# Shaping a minibinder against nucleoid-associated protein A2Z77_09010

The target, A2Z77_09010 from Chloroflexota: MDKSILRQAQQLQAKLAKAQEELGNITVEAGSGGGAVKVVMDGHQKVRSVEISPEVVAAGDIDLLQDLVMTAVNEAITKSQELVNKHLSSLTGGLNIPGLL

The starting binder: PSEMERILRAYLAELAPYMSPDQYEEASLVIEILAPEIEYEPLREEREELIELAMRFLRAVMN

Modelled complex:
Amino acid sequence: MDKSILRQAQQLQAKLAKAQEELGNITVEAGSGGGAVKVVMDGHQKVRSVEISPEVVAAGDIDLLQDLVMTAVNEAITKSQELVNKHLSSLTGGLNIPGLL
Amino acid sequence: PSEMERILRAYLAELAPYMSPDQYEEASLVIEILAPEIEYEPLREEREELIELAMRFLRAVMN
């Protein structure tokens, strides 16, 4: 079929589907307390790992630990959202249709 | 139908009086192709930009 707009929509669909797959394979890392808590999260906002230093556990300050975990998780979410936005901007730039869009 | 499909079909309905039947069918196919991808949860914060991009495709069908 020689329908240029439909073909370009199919190309966009394929790029979006690939981007969604790639986001599941890309991770970001956020930390708090100078690295005392580290969270790794993927582009689907799924947590892949949580690492807590033995030293912060040994300190026995549960309120501090809870705050550090919250901070690290919230930062990971922000970084994951930024990753998605940057990835999409790269893909939409490749779909520029001169004179039509 | 998904929320994205409903949004895009509402927009298509606004365009429909200016379309031939062939243009309407092409636009309907564009919606079917793109709406599921825009609906995908991890793209939630970029959704408005993707909806606008899809709306540009629908307008381009008429050109």

Binder helices 2 and 3 meet the target's N-terminal helix from Ile5 to Gln20, with further contacts at His44 and between Gln81 and the C-terminus. Every structure and outcome here is a computed prediction, and none comes from an experiment. Substituted residues are always the binder's, and the residues they touch are the target's.

## Helix 3 and the patch around target Ile5

Binder Glu45 hydrogen-bonds to Gln81, and Phe57 rests on Ile5, Gln8, Ala9, Leu12 and Ile97. What do Glu45→Lys and Phe57→Trp do?

Prediction: The mutant ranks far lower, with no reliable pose. Tryptophan may be too bulky for this patch, though the charge reversal could also be responsible.

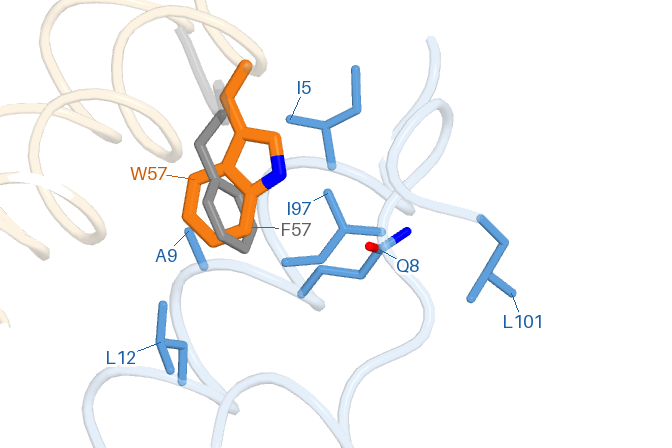
Phe57→Trp near target Ile5, Leu12 and Ile97, with the old side chain gray, the new one orange and target residues blue. Each close-up shows one of several predicted models, with close polar atoms joined by dashes; only those that persist from model to model count as bonds in the text.

Binder Glu26 hydrogen-bonds to the Leu6 backbone, while Ala60 and Phe57 both touch Ile5. How do Glu26→Ala, Phe57→Tyr and Ala60→Phe fare?

Prediction: They underperform badly in silico, leaving the placement uncertain. Alanine cannot make glutamate's side-chain hydrogen bond, and the added bulk may crowd Ile5.

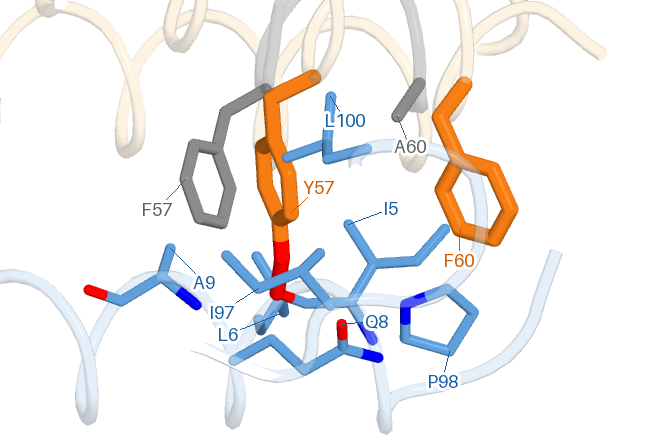
Phe57→Tyr and Ala60→Phe near target Ile5, Ala9 and Ile97.

## The stretch from target Gln13 to His44

Binder Leu29 and Val30 cover Leu6, Glu37 hydrogen-bonds to Gln13 and Gln20, and Tyr40 to His44. What follows from Leu29→Ile, Val30→Ser, Glu37→Leu and Tyr40→Gly?

Prediction: A much weaker binder is expected, and no convincing complex forms. Giving up nonpolar cover and polar partners together probably costs too much.

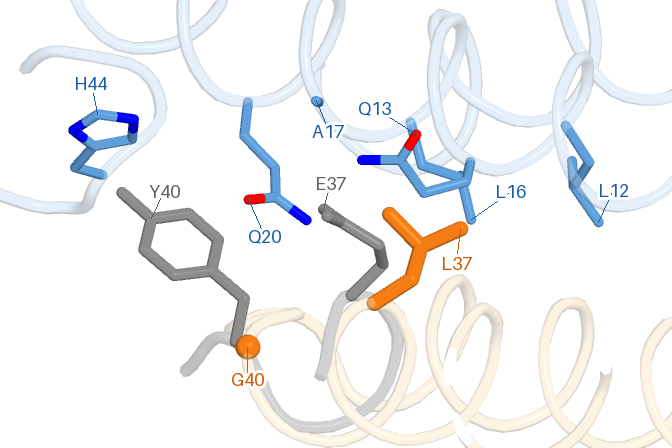
Glu37→Leu and Tyr40→Gly, overlaid on the earlier pose near target Gln13, Gln20 and His44.

Binder Glu26, Glu37 and Phe57 make the contacts just described, while Glu49 has no steady partner. What about Glu26→Asn, Glu37→Asp, Glu49→Met and Phe57→Arg?

Prediction: This mutant is far inferior by the score and cannot be placed with confidence. Arginine's charge plausibly suits the greasy patch poorly, and the shortened side chains may miss their partners.

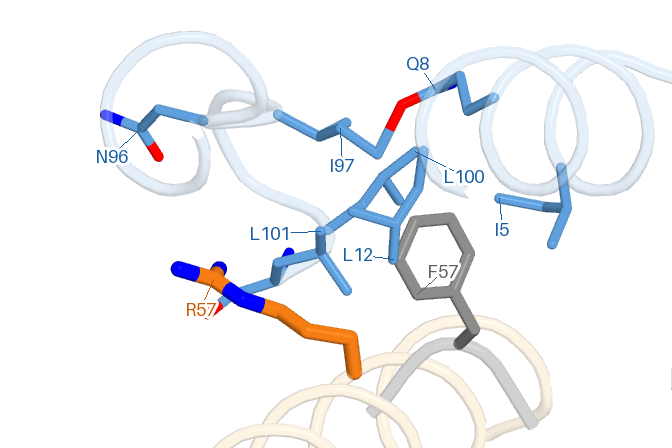
Phe57→Arg, overlaid on the earlier pose near target Ile5, Leu12 and Ile97.

Binder Leu50 grazes Leu16 and Leu88, and Glu37 also leans on Leu16. Where do Glu37→Gln and Leu50→Phe land?

Prediction: They rank about level with the running best. Gln37 keeps the hydrogen bond to Gln20 but not to Gln13, and Phe50 meets Leu16 and Thr92. Contacts lost by binder Leu34 and Glu46 may offset the new packing.

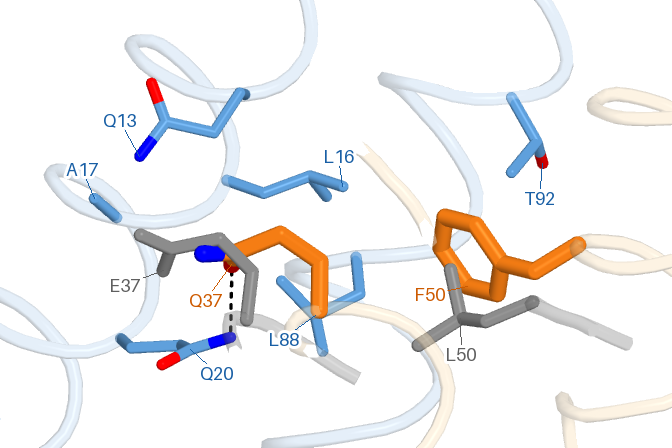
Glu37→Gln and Leu50→Phe near target Gln13, Leu16, Gln20 and Thr92.

Binder Glu37 and Tyr40 both reach Gln20, with Leu50 near Leu16. How does the design respond to Glu37→Asp, Tyr40→Phe and Leu50→Ala?

Prediction: The trio is predicted to diminish binding sharply, and no dependable pose emerges. Each substitution trims a side chain, so the combined loss of reach may be the cause.

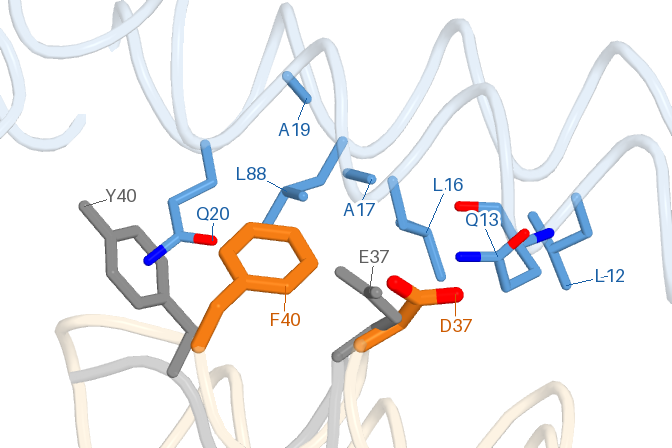
Glu37→Asp and Tyr40→Phe near target Gln13, Leu16 and Gln20.

Binder Leu29 lies against Leu6, and Glu41, in the loop, has no lasting contact. What comes of Leu29→Glu and Glu41→Tyr?

Prediction: The mutant outperforms the start in silico and becomes the running best. Glu29 still touches Leu6. Tyr41 packs against Leu16 and Gln20 and hydrogen-bonds to the Leu16 backbone. This new anchor may outweigh the hydrogen bonds that binder Glu37 and Tyr40 lose to Gln20 and His44.

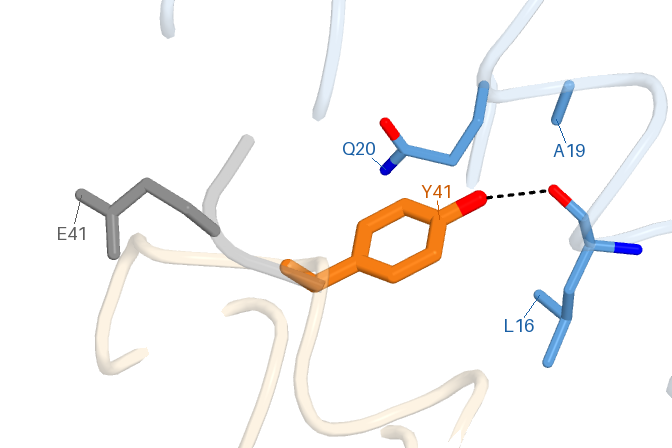
Glu41→Tyr near target Leu16, Ala19 and Gln20, with the old binder overlaid on the new pose.

## Binder position 57 and its surroundings

Binder Glu29 touches Leu6, and Phe57 still spans the patch from Ile5 to Ile97. What is the effect of Glu29→Lys and Phe57→Ile?

Prediction: The pair ranks lower. Lys29 stays on Leu6, but Ile57 touches only Ile97 and Leu100. A short, branched side chain apparently cannot reach the target's N-terminal helix from here.

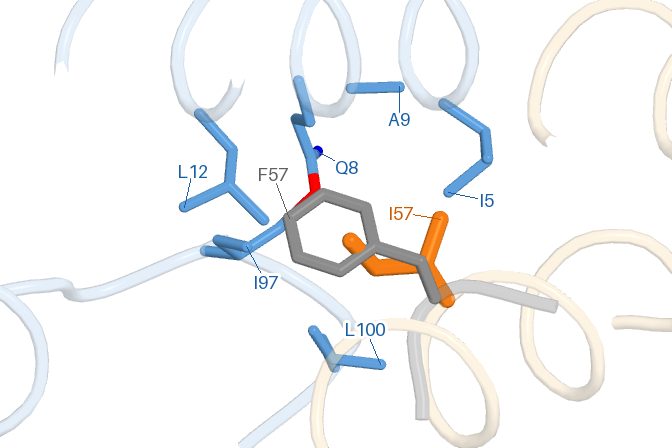
Phe57→Ile near target Ile5, Leu12, Ile97 and Leu100.

Binder Tyr41 holds Leu16 and Gln20, Glu46 rests on Val84 and Leu88, and Phe57 remains by Ile5. How do Tyr41→Arg, Glu46→Val and Phe57→Met compare?

Prediction: They underperform heavily in silico, with no trustworthy pose. Losing the tyrosine anchor is a plausible cause, though it is not tested alone.

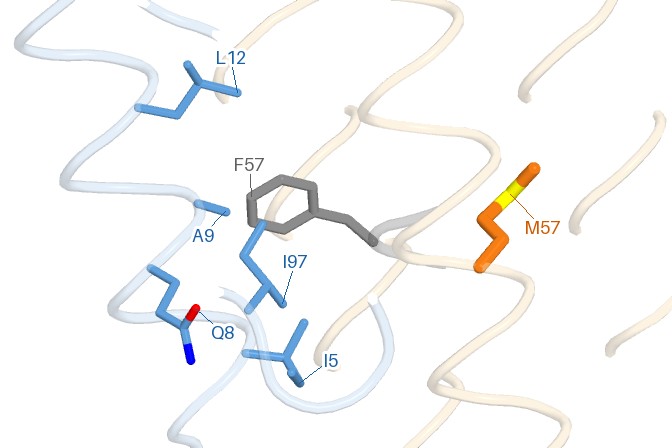
Phe57→Met, overlaid on the earlier pose near target Ile5, Leu12 and Ile97.

Binder Glu37 hydrogen-bonds to Gln13, Glu49 skims Leu88, and Phe57 fills its patch. What happens with Glu37→Gln, Glu49→Lys and Phe57→Met?

Prediction: The ranking hardly moves. Gln37 packs without the hydrogen bond, Lys49 stays peripheral, and Met57 keeps the ring's partners except Leu12. Binder Glu25 gains a salt bridge to Lys3. Methionine thus seems tolerated, which shifts suspicion for the previous result toward positions 41 and 46.

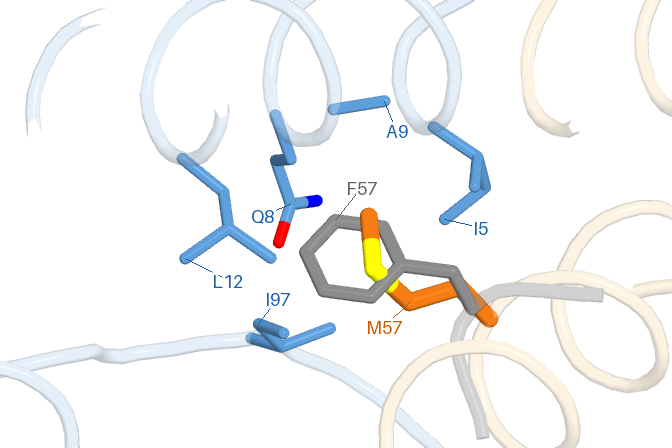
Phe57→Met near target Ile5, Gln8, Ala9 and Ile97.

Binder Glu32 has no steady contact, Leu53 touches Leu12 and Leu95, and Phe57 shares Leu12. What do Glu32→Asp, Leu53→Ile and Phe57→Met bring?

Prediction: This mutant is superior by the score and becomes the running best. Asp32 remains uninvolved, Ile53 meets Thr92 and Leu95, and Met57 retains all the ring's partners. Binder Glu25, Glu26 and Val30 gain contacts with Lys3, the Ser4 backbone and Ile5. Those gains also appear in the previous mutant, so they cannot fully explain the improvement.

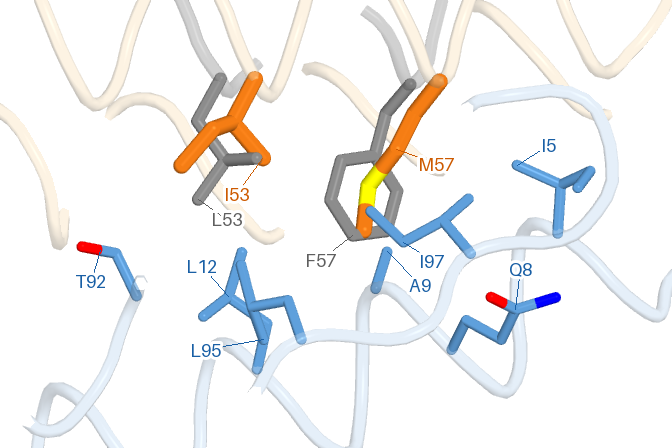
Phe57→Met and Leu53→Ile near target Ile5, Leu12, Thr92 and Leu95.

## Along helix 2 and into the loop

Binder Glu26 now hydrogen-bonds to the backbone of Ser4, Ile5 and Leu6, Glu29 forms a salt bridge with Lys3, and Glu49 hydrogen-bonds to Thr92. How do Glu26→Asp, Glu29→Leu and Glu49→Gln perform?

Prediction: They are expected to make a weaker binder. Asp26 touches only Met1, Leu29 only Leu6 and Gln49 only Leu88, and the salt bridges to Lys3 vanish. Backbone NH groups exposed at the start of a helix welcome a carboxylate, and aspartate is probably too short to supply it here.

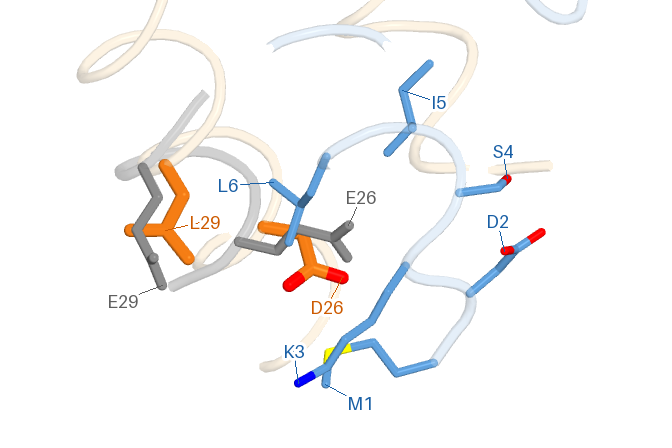
Glu26→Asp and Glu29→Leu near target Met1, Lys3, Ser4 and Leu6.

Binder Ile33 lies on Leu6, Gln10 and Gln13, Glu37 hydrogen-bonds to Gln13, Tyr40 touches Gln20, and Glu46 touches Leu88. What results from Ile33→Thr, Glu37→Gln, Tyr40→Lys and Glu46→Val?

Prediction: The set is predicted to boost binding greatly and becomes the running best. Thr33 sits against Ala9, Gln10 and Gln13, and Gln37 against Gln13, Leu16 and Ala17. Lys40 and Val46 make only glancing contact. Binder Tyr41 leaves Val84 and Leu88, packs against His44 and hydrogen-bonds to the backbone of Leu16 and Gln20. The four substitutions may together let that ring seat better, but none can be credited alone.

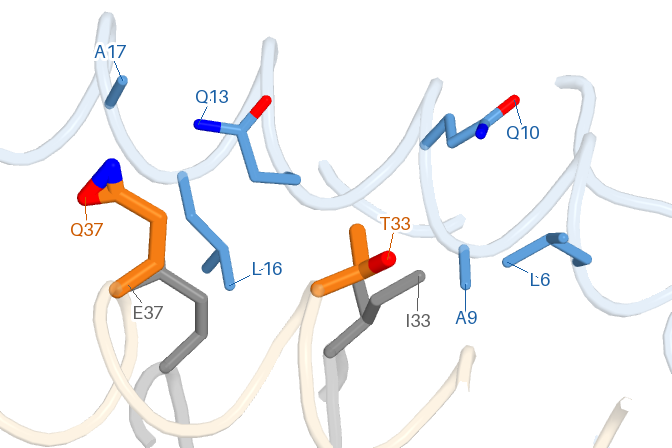
Ile33→Thr and Glu37→Gln near target Ala9, Gln10, Gln13 and Leu16.

Binder Gln37 and Leu50 share Leu16, while Leu43 touches His44 and Gln45. Where do Gln37→Asp, Leu43→Pro and Leu50→Phe leave the design?

Prediction: It ranks below the running best. Asp37 hydrogen-bonds to Gln13 but gives up Leu16 and Ala17, Pro43 moves to Val84, and Phe50 adds Leu88, Leu91 and Thr92. Binder Tyr41 loses His44 and its backbone hydrogen bonds, which seem to matter more than the extra packing.

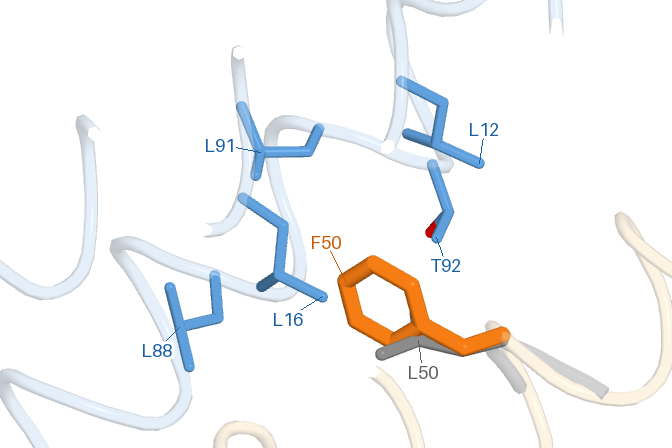
Leu50→Phe near target Leu16, Leu88, Leu91 and Thr92, with the old binder overlaid on the new pose.

## The target's two ends

Binder Glu26 caps the N-terminal helix, Leu50 touches Leu16, and Asn63 brushes Pro98. What do Glu26→Thr, Leu50→Arg and Asn63→Leu yield?

Prediction: The mutant is markedly inferior by the score, and its position is unresolved. Threonine probably cannot reproduce the cap, and arginine would bring a charge to a nonpolar spot.

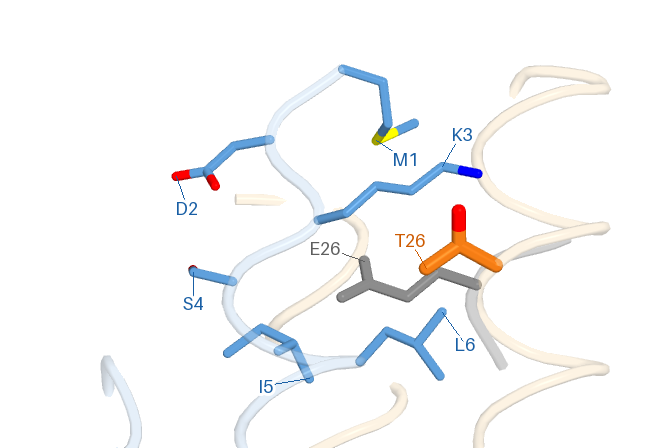
Glu26→Thr near target Lys3, Ser4, Ile5 and Leu6.

Binder Met55 has no regular partner, and Arg56 lies against Leu100. How do Met55→Lys and Arg56→Ala turn out?

Prediction: Binding is expected to stay much the same. Lys55 makes no steady contact and Ala56 still touches Leu100, so arginine's length and charge appear dispensable.

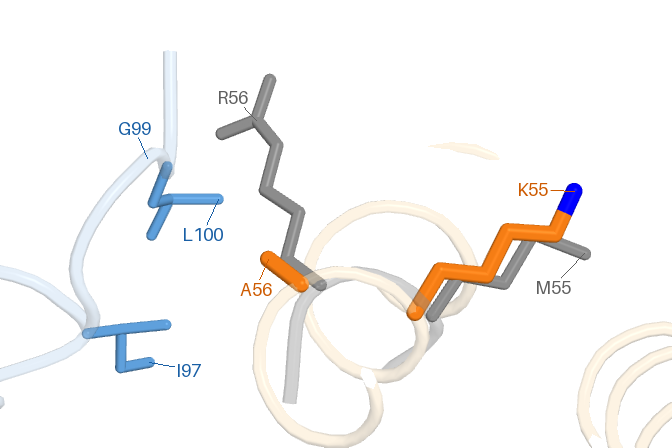
Arg56→Ala and Met55→Lys near target Ile97, Gly99 and Leu100.

Binder Glu26 holds its cap, Leu34 packs against Ala9, Leu12 and Gln13, and Glu49 and Asn63 skim Leu88 and Pro98. What about Glu26→Gln, Leu34→Met, Glu49→Pro and Asn63→Asp?

Prediction: The mutant ranks far lower and finds no credible pose. Glutamine lacks the charge that suits the cap, and proline may disrupt helix 3.

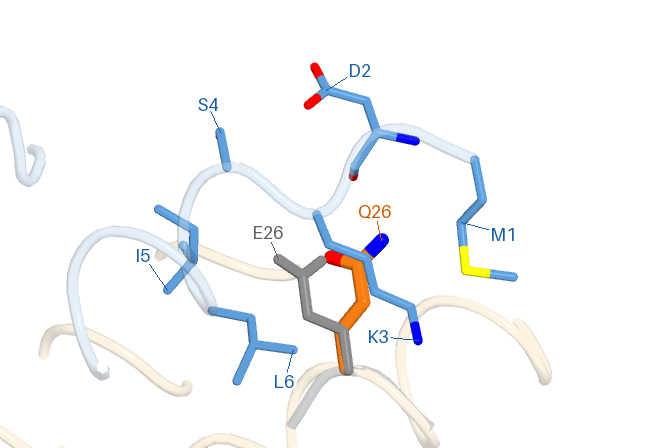
Glu26→Gln, overlaid on the earlier pose near target Lys3, Ser4, Ile5 and Leu6.

## The interface as a whole

The best design carries Leu29→Glu, Glu32→Asp, Ile33→Thr, Glu37→Gln, Tyr40→Lys, Glu41→Tyr, Glu46→Val, Leu53→Ile and Phe57→Met. It ranks far above the start, and its modelled interface is confident.

Its sequence: PSEMERILRAYLAELAPYMSPDQYEEASEVIDTLAPQIEKYPLREVREELIEIAMRMLRAVMN

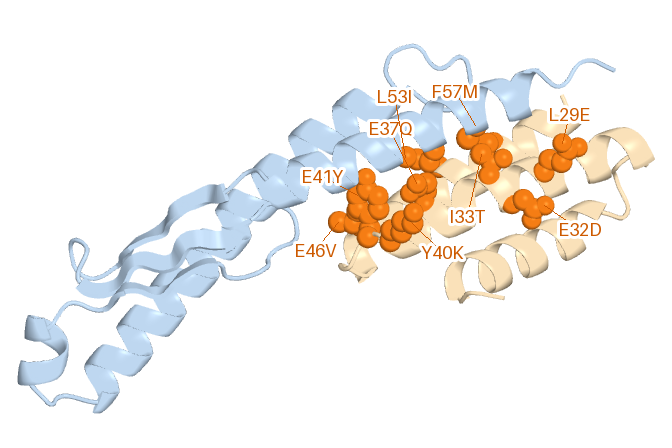
The final complex, with the target pale blue, the binder pale orange and side chains that differ from the start as orange spheres.

The predictions favor a binder that follows the target's N-terminal helix. At its start, they favor Glu26 against the backbone of target Ser4 to Leu6, with Glu25 and Glu29 pairing with target Lys3. Every mutant that replaces Glu26 ranks lower, though always alongside other substitutions.

Around target Ile5, Ala9 and Leu12, they favor nonpolar cover from binder Val30, Leu34, Met57, Ala60 and Val61. Position 57 accepts methionine or phenylalanine, whereas mutants with tryptophan, tyrosine, arginine or isoleucine there all fall behind.

Farther along, they favor neutral polar Thr33 and Gln37 beside target Gln13, nonpolar Leu50 on target Leu16, and Tyr41 hydrogen-bonding to the backbone of target Leu16 and Gln20. They argue against aspartate at 37, alanine or arginine at 50, and extra packing that comes at the expense of the tyrosine's hold.